Student: The target is 2-oxo-4-hydroxy-4-carboxy-5-ureidoimidazoline decarboxylase from unclassified Chloroflexota: MPVALPPIDELDRLDTADFAGAMALVFEANPLLLERLARGRPFRSYAALIAAAREIVGRMSESERVALLASHPRIGSREAMSPASRREQGSASNAAIEDELSQLQDQYERTFGFRFVVFVNRRPRQAIVEVLRRRLNTTREIELATGIAEYLAICADRAGIGAV

The starting binder is a nanobody, numbered sequentially along its chain: EVQLVESGGGLVQAGGSLRLSCAASGRTSSIFAMGWFRQAPGKERTFVARIYRNSGTTYYADSVKGRFTISRDNAKNTVYLQMNSLKPEDTAIYYCAALAVISSGGPAVYWGQGTQVTVSS

Computed backbone of the complex, before any changes:
Amino acid sequence: MPVALPPIDELDRLDTADFAGAMALVFEANPLLLERLARGRPFRSYAALIAAAREIVGRMSESERVALLASHPRIGSREAMSPASRREQGSASNAAIEDELSQLQDQYERTFGFRFVVFVNRRPRQAIVEVLRRRLNTTREIELATGIAEYLAICADRAGIGAV
Amino acid sequence: EVQLVESGGGLVQAGGSLRLSCAASGRTSSIFAMGWFRQAPGKERTFVARIYRNSGTTYYADSVKGRFTISRDNAKNTVYLQMNSLKPEDTAIYYCAALAVISSGGPAVYWGQGTQVTVSS
């Protein structure tokens, strides 16, 4: 059971460093995004916070968006992951599927130059492998946009407002 | 990894005081806030108090405002809960929590094993 996010009005009273720490619960350790969100306070709701994040990310350069995706953990990583990341990655299945997922993620990063990001939304690993195969057959421009949209969907889900 | 060790619980008469301690060890540089939660028998774990590491800003549940004070010693990675004017309703297992950001992902919450506080009338 994850700890509930701080009430939105508590965020308005934090200094920038404490705001960044608390909001990494939603946005991960993304300093540029977190700094800009802190300057945009106050927020009326977590929905408004997510909307502000979408606008900020929409103005980011390509290299800034690539860095944003790099902060997100790989699917299947066994290192210290948060409970939210484990829920977002779904259940591990068998070793053959996990090996294929790892190999396809390596191929994705070699092909496009950034992390594969997908909002798993409780789907089994086999479904994620199929998504990854399809996305390998797209262009870098499309994949960067798709990865950013998926990242923001994850953030919205963590904030409790769904993937809108 | 973060490990949390609570101490200071016990049996006390109503109107009395207790001071709980929680020492954090391990990868403590990732901690941005620490706090206390409590769980009465048959009830869910509820928020008591939180203190932010950088600013020292504190927040309290309404039921404990004015009676409980959270404080910290950042050099020791330790937080304290001074509980005054204790009531039988404060009887619970008190859990220390540390909120941290892991470099490879999202947030993590670490829990202590809890310390029993029993307030008799």
């Amino acid at each position: 059971m994850p700890v509930a996010l701080p009430p939105i009005d508590e965020l308005d009273r934090l200094d920038t460093a404490d705001f960044a720490g608390a909001m990494a619960l939603v946005f991960e350790a993304n300093p540029l995004l977190l700094e800009r969100l802190a300057r945009g306070r106050p927020f009326r709701s977590y929905a408004a916070l997510i909307a502000a994040a979408r606008e900020i990310v929409g103005r980011m350069s390509e290299s800034e968006r690539v860095a944003l995706l790099a902060s997100h953990p790989r699917i299947g990583s066994r290192e210290a992951m948060s409970p939210a990341s484990r829920r977002e990655q779904g259940s591990a299945s068998n070793a053959a599927i996990e090996d294929e997922l790892s190999q396809l993620q390596d191929q994705y990063e070699r092909t496009f130059g950034f992390r594969f990001v997908v909002f798993v939304n409780r789907r089994p690993r086999q479904a994620i492998v199929e998504v990854l195969r399809r996305r390998l057959n797209t262009t870098r421009e499309i994949e960067l946009a798709t990865g950013i949209a998926e990242y923001l969907a994850i953030c919205a889900d963590r904030a409790g407002i769904g993937a809108v | 990894e973060v490990q949390l060790v609570e101490s200071g619980g016990g049996l006390v008469q109503a109107g009395g005081s207790l001071r709980l301690s929680c020492a954090a060890s391990g990868r403590t540089s990732s901690i941005f806030a620490m706090g206390w939660f409590r769980q009465a028998p048959g009830k869910e774990r509820t928020f008591v108090a939180r203190i932010y590491r950088n600013s020292g800003t504190t927040y309290y549940a309404d039921s404990v405002k004015g009676r409980f004070t959270i404080s910290r010693d950042n050099a020791k990675n330790t937080v304290y809960l001074q509980m005054n004017s204790l009531k039988p309703e404060d009887t619970a297992i008190y859990y220390c929590a540390a909120l941290a950001v892991i470099s490879s992902g999202g947030p993590a919450v670490y829990w202590g094993q809890g310390t029993q506080v029993t307030v008799s009338s």

How does it sit?

Tutor: Its CDR2 loop makes polar contacts with target Glu10, Asp15 and Asp18. CDR1 and CDR3 cover the target helix around Gly21 and Leu25, and CDR3 reaches across to target Ala80. All structures and binding outcomes here are computational estimates, and none has been measured.

Student: Binder Tyr52 hydrogen-bonds to target Glu10 and rests against Leu14 and Asp18. With Tyr52 to Phe, is predicted binding up, down or flat?

Tutor: Down sharply, with no reliable pose. Phe keeps the ring but lacks the hydroxyl, which suggests the bond to Glu10 matters.

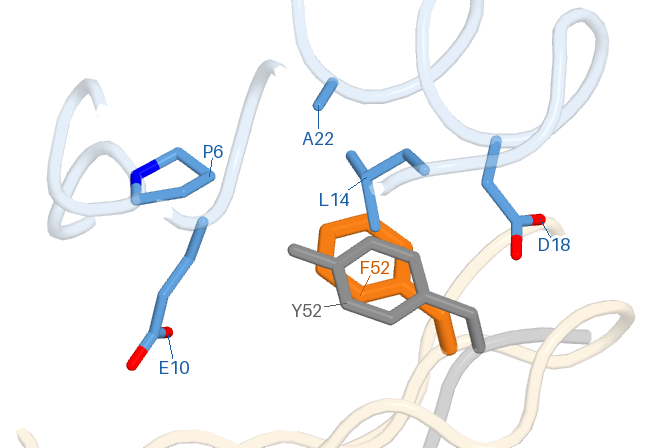
Tyr52 to Phe, with the old side chain gray, the new one orange, and target residues including Glu10, Leu14 and Asp18 blue. Dashes in these pictures mark polar contacts in a single prediction; the description keeps to bonds found in a majority of the models.

Student: Binder Ser55 hydrogen-bonds to target Asp18, while binder Leu99 has no steady partner. Would Ser55 to Phe with Leu99 to Asn make a stronger or weaker candidate?

Tutor: Weaker, the predictions suggest, and its placement is uncertain. Losing the serine hydroxyl may hurt, though either swap could be responsible.

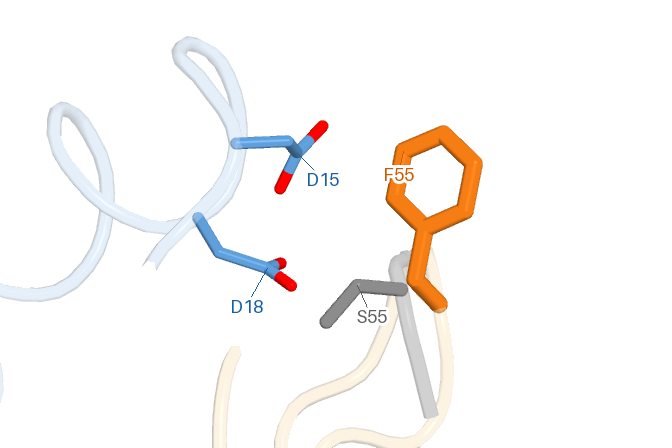
Ser55 to Phe beside target Asp15 and Asp18.

Student: Binder Phe32 covers target Gly21, Ala22 and Leu25, Ser104 bonds to target Ala80's backbone, and Gly106 grazes target Glu28. Which way do Phe32 to Tyr, Ser104 to Val and Gly106 to Ile push binding?

Tutor: Nowhere much; predicted binding stays put, so the swaps are dropped. Tyr32 loses target Leu25, Val104 trades the hydrogen bond for contact with target Pro73, and Ile106 meets target Ala80. Gains and losses may cancel.

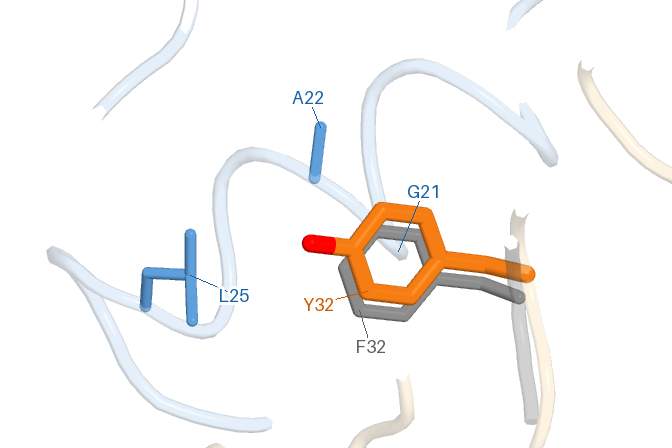
Phe32 to Tyr beside target Gly21, Ala22 and Leu25.

Student: Binder Tyr59 lies against target Glu10 and Arg13. Is binding up, down or flat with Tyr59 to Thr, plus Phe32 to Leu over target Gly21 and Ser55 to Asp at target Asp18?

Tutor: Far down in the prediction, with no dependable pose. Asp55 could repel Asp18, and removing aromatic rings may cost packing.

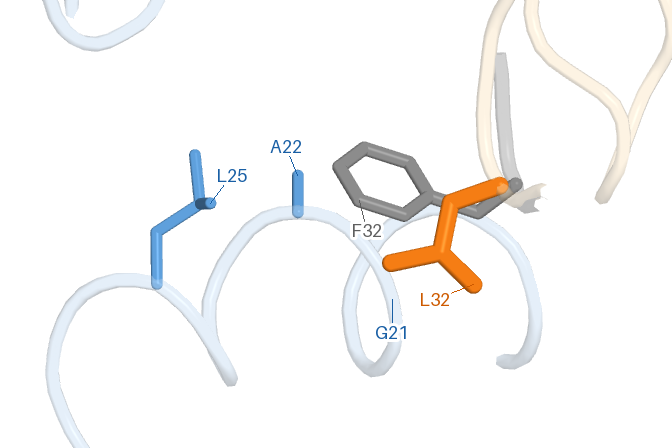
Phe32 to Leu, overlaid on the earlier pose, near target Gly21, Ala22 and Leu25.

Student: Binder Pro107 touches target Leu25 and Ser82, while Arg53 and Gly106 only brush the target. Do Arg53 to Gly, Gly106 to Ser and Pro107 to Leu make a stronger or weaker design?

Tutor: Weaker, as modelled. Without a trustworthy pose, the contacts cannot say which swap hurts.

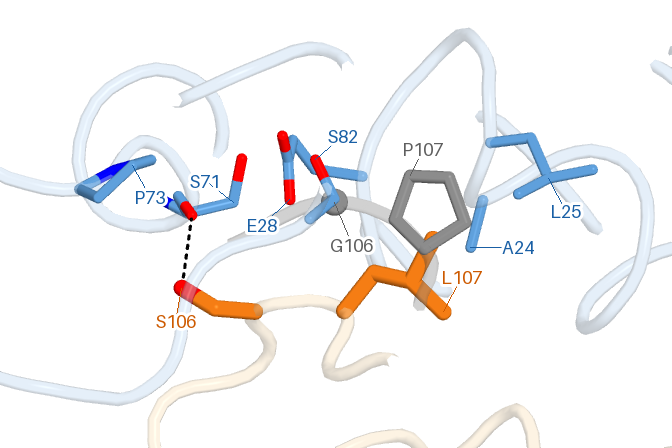
Pro107 to Leu and Gly106 to Ser near target Leu25, Glu28 and Ser82.

Student: Binder Asn54 bonds to target Asp15 and Asp18 and touches Ala17. Where does Asn54 to Ser push binding, together with Gly106 to Leu at that lightly touching CDR3 position?

Tutor: Upward, by prediction, so this becomes the parent sequence, on which further swaps are made. Ser54 keeps the hydrogen bonds, Leu106 nestles against target Glu28, Pro73 and Glu79, and binder Gly105 gains a backbone bond with target Ala29. Leucine plausibly fills space that glycine leaves empty.

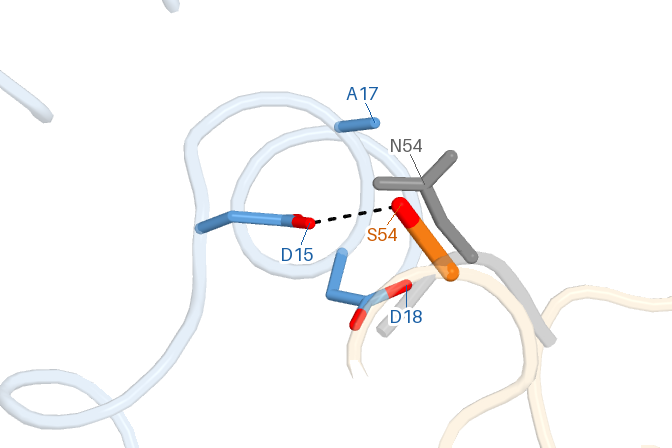
Asn54 to Ser beside target Asp15, Ala17 and Asp18.

Student: What about reverting Ser54 to Asn, at those same target aspartates: up, down or flat?

Tutor: Flat, as computed, and Ser54 stays. Asn makes the same hydrogen bonds, which points to Leu106 as the source of the preceding gain.

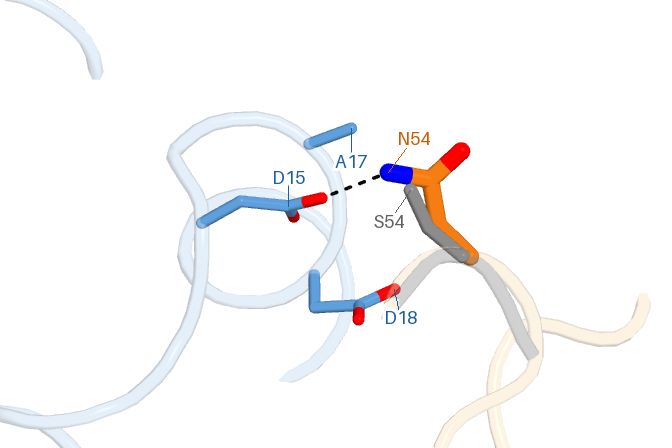
Ser54 to Asn beside target Asp15, Ala17 and Asp18.

Student: Binder Arg50 forms a salt bridge with target Glu10, while Val101 touches target Gly21 and Val109 target Val3. Is the design stronger or weaker with Arg50 to Tyr, Val101 to Ser and Val109 to Phe?

Tutor: Much weaker is the expectation, and no clear pose emerges. Tyrosine cannot replace arginine's charge, a likely cost, although the valine swaps may contribute.

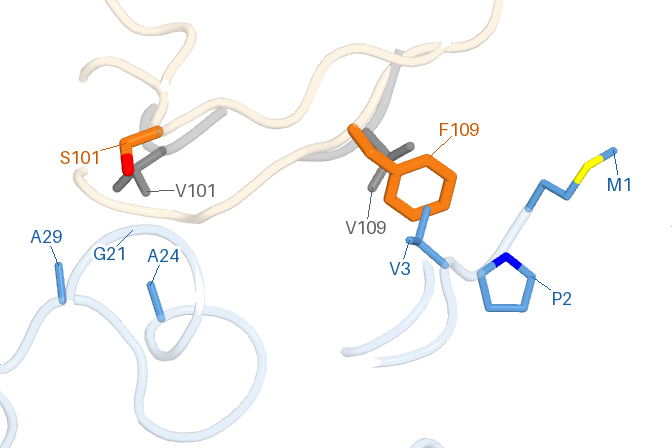
Val109 to Phe and Val101 to Ser, overlaid on the earlier pose, near target Val3 and Gly21.

Student: Binder Phe32 now rests on target Gly21 and Ala22. Which way does Phe32 to Ile push binding, paired with Arg50 to Tyr at the salt bridge?

Tutor: Steeply downward in the prediction, with the placement unresolved. Both designs lacking Arg50 fare badly, implicating the salt bridge without isolating it.

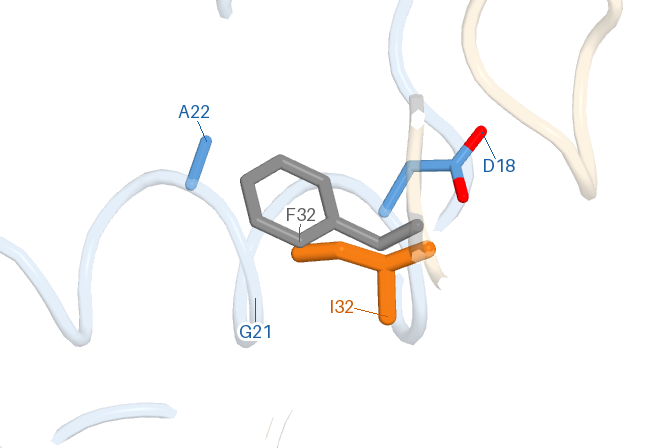
Phe32 to Ile near target Asp18, Gly21 and Ala22.

Student: Binder Ser54 bonds to target Asp15 and Asp18, and Leu99 now touches target Val3. Up, down or flat for Ser54 to Thr with Leu99 to Lys?

Tutor: Predicted binding is far down, without a convincing pose. Lysine may bring charge into a nonpolar spot, or threonine's branch may crowd CDR2.

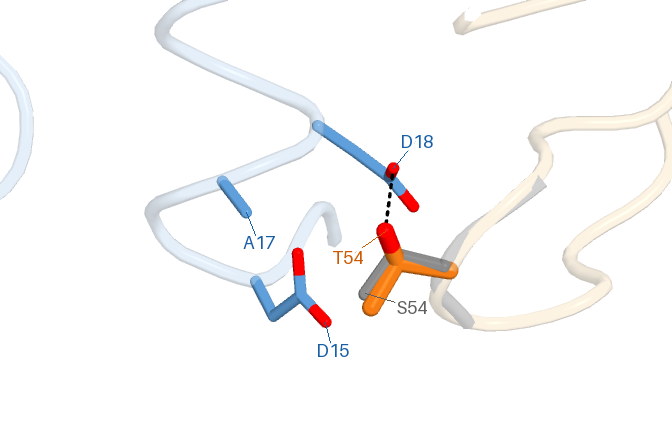
Ser54 to Thr beside target Asp15, Ala17 and Asp18.

Student: Take Phe32 to Tyr over target Gly21, with Ser54 to His and Ser55 to Glu at the target aspartates. Stronger or weaker?

Tutor: Much weaker, as computed, and the pose is in doubt. Tyr32 appears earlier in a neutral design, so suspicion falls more on bulky His54 or on Glu55 facing a like charge.

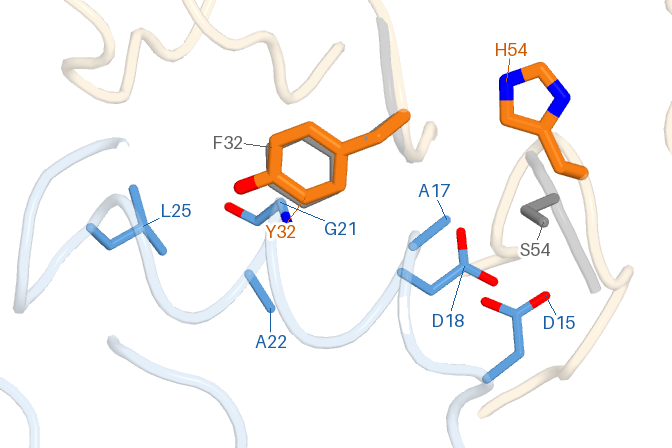
Phe32 to Tyr and Ser54 to His, overlaid on the earlier pose, near target Asp15, Asp18 and Gly21.

Student: Binder Pro107 sits against target Ala24 and Leu25. In which direction does Pro107 to Gly push binding?

Tutor: Upward, the predictions say, and Gly107 joins the parent sequence. It forms a backbone hydrogen bond with target Ala24, probably because glycine offers flexibility and the amide hydrogen that proline lacks. Binder Phe32 regains target Leu25 and binder Phe37 meets target Val3 and Ala4. Meanwhile, binder Leu99 and Val109 leave Val3, and Trp111 leaves target Met1.

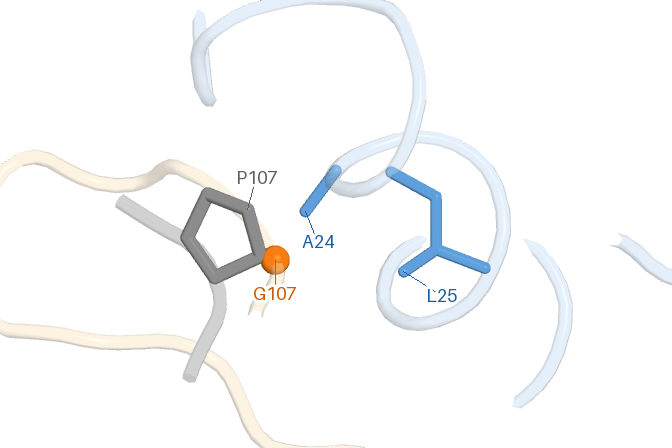
Pro107 to Gly beside target Ala24 and Leu25.

Student: Binder Phe32 again covers target Gly21, Ala22 and Leu25, Arg53 skims target Asp18, and Ile102 skims target Glu79 and Ser82. Up, down or flat for Phe32 to Gln, Arg53 to Leu and Ile102 to Asn?

Tutor: Up, as modelled, and all three are kept. Asn102 hydrogen-bonds to target Glu79's backbone, Leu53 stays peripheral, and Gln32 retains only Gly21. Binder Leu99 now covers target Ala22 and shares Leu25 with binder Val109, although Ser54 loses target Asp15 and Val101 loses target Ala24. The new bond and repacking may explain the gain, but no single swap can claim it.

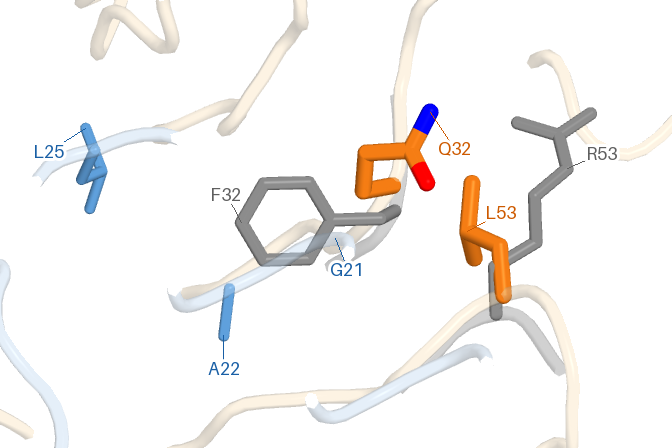
Phe32 to Gln and Arg53 to Leu, with target Gly21, Ala22 and Leu25.

Student: Binder Thr57 has no lasting contact, Ser104 now only grazes the target around Pro73, and Ala108 brushes target Leu25. Stronger or weaker with Thr57 to Lys, Ser104 to Ala and Ala108 to Leu?

Tutor: Stronger, by prediction, making this the parent sequence. Lys57 hydrogen-bonds to target Arg13's backbone, Ala104 settles against target Pro73 and Glu79, and Leu108 remains marginal. Lysine's reach and charge may suit this acidic region, and alanine's methyl may suit the proline ring.

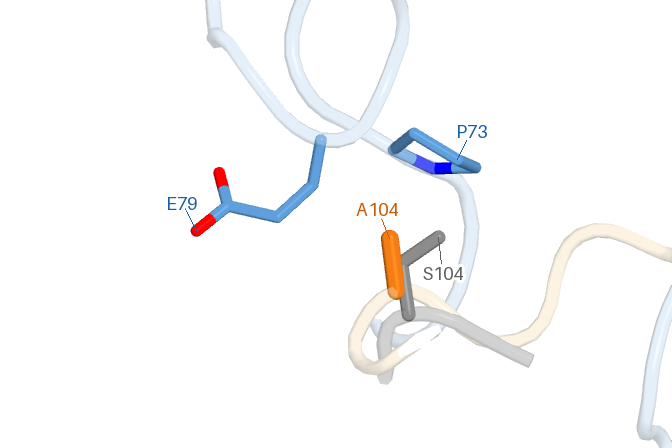
Ser104 to Ala beside target Pro73 and Glu79.

Student: Binder Tyr52 bonds to target Glu10, Leu106 lies against target Glu28, Pro73 and Ala80, and Val109 touches target Ala4 and Leu25. Where do Tyr52 to Leu, Leu106 to Ile and Val109 to Leu push binding?

Tutor: Far downward, as computed, leaving no credible pose. Given the earlier Phe52 design, losing tyrosine could be enough.

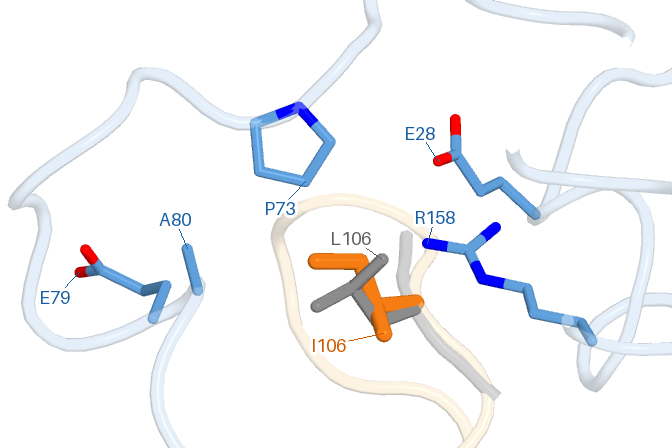
Leu106 to Ile, overlaid on the earlier pose, near target Glu28, Pro73 and Ala80.

Student: Binder Leu99 covers target Ala22 and Leu25, and binder Leu108 hardly reaches the latter. Up, down or flat for Leu99 to Arg with Leu108 to Ala?

Tutor: Down heavily in the prediction. Arg99 keeps those contacts and even bonds to target Gly21's backbone, but binder Phe37 loses target Ala4 and Ala104 loses target Pro73. Since earlier parent sequences tolerate Ala108, the likelier cost is a charge pressed against a nonpolar patch.

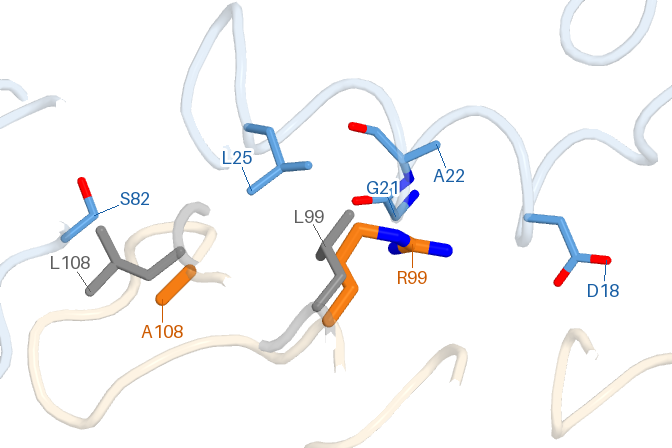
Leu99 to Arg and Leu108 to Ala near target Gly21, Ala22 and Leu25.

Student: Binder Ser55 bonds to target Asp18, and Gly107 to target Ala24. Stronger or weaker with Ser55 to Asn and Gly107 to Leu?

Tutor: Expected to be much weaker, with no settled placement. Either position may leave too little room for a larger side chain.

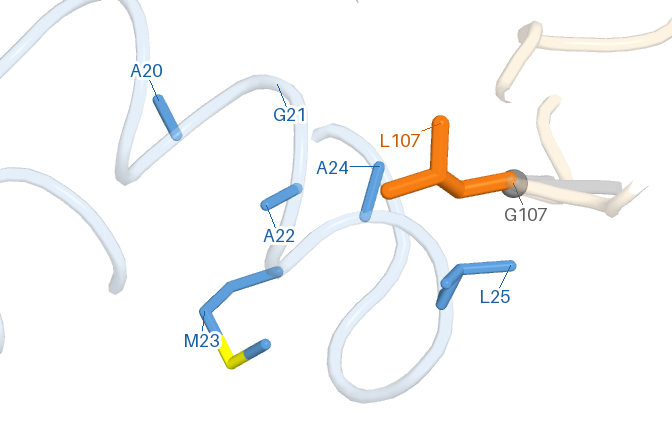
Gly107 to Leu, overlaid on the earlier pose, near target Ala24 and Leu25.

Student: Binder Tyr52, Leu106 and Gly107 engage target Glu10, Pro73 and Ala24, respectively. Which way do Tyr52 to Gly, Leu106 to Ile and Gly107 to Lys push binding?

Tutor: Sharply downward, as modelled, and the pose is unreliable. Removing the tyrosine side chain while altering CDR3 probably disturbs both sides of the interface.

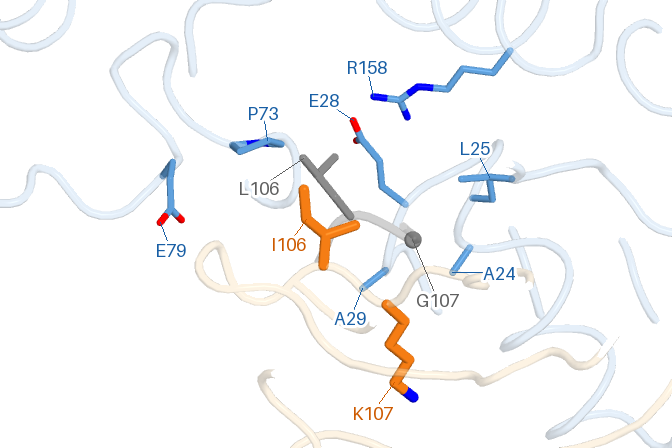
Leu106 to Ile and Gly107 to Lys near target Ala24, Glu28 and Pro73.

Student: Which design comes out best overall?

Tutor: The one carrying Phe32 to Gln, Arg53 to Leu, Asn54 to Ser, Thr57 to Lys, Ile102 to Asn, Ser104 to Ala, Gly106 to Leu, Pro107 to Gly and Ala108 to Leu. Its interface is confidently modelled, and it is predicted to bind far better than the start.

Its sequence is: EVQLVESGGGLVQAGGSLRLSCAASGRTSSIQAMGWFRQAPGKERTFVARIYLSSGKTYYADSVKGRFTISRDNAKNTVYLQMNSLKPEDTAIYYCAALAVNSAGLGLVYWGQGTQVTVSS

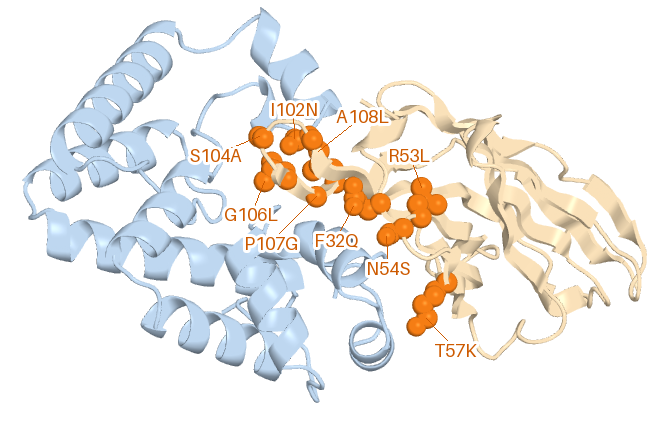
The whole final complex, with the target pale blue, the binder pale orange, and side chains that differ from the start as orange spheres.

Student: So what does this target want from a binder?

Tutor: At target Glu10 and Asp18, the predictions favor a positive Arg50, a hydroxyl-bearing Tyr52 and a small polar Ser55 on the binder, with the clearest evidence for Tyr52. Position 54 accepts Ser or Asn.

In CDR3, they favor Leu106 against target Pro73, Gly107 for its backbone bond to target Ala24, and nonpolar Leu99 over target Ala22 and Leu25. Binder Lys57 and Asn102 bond to the target's backbone and Ala104 adds packing, though each is supported only as part of a group.

The predictions argue against removing Tyr52's hydroxyl and, less directly, against losing Arg50's charge, placing acidic or larger residues at 55, putting polar or charged ones at 99, or adding bulk at 107.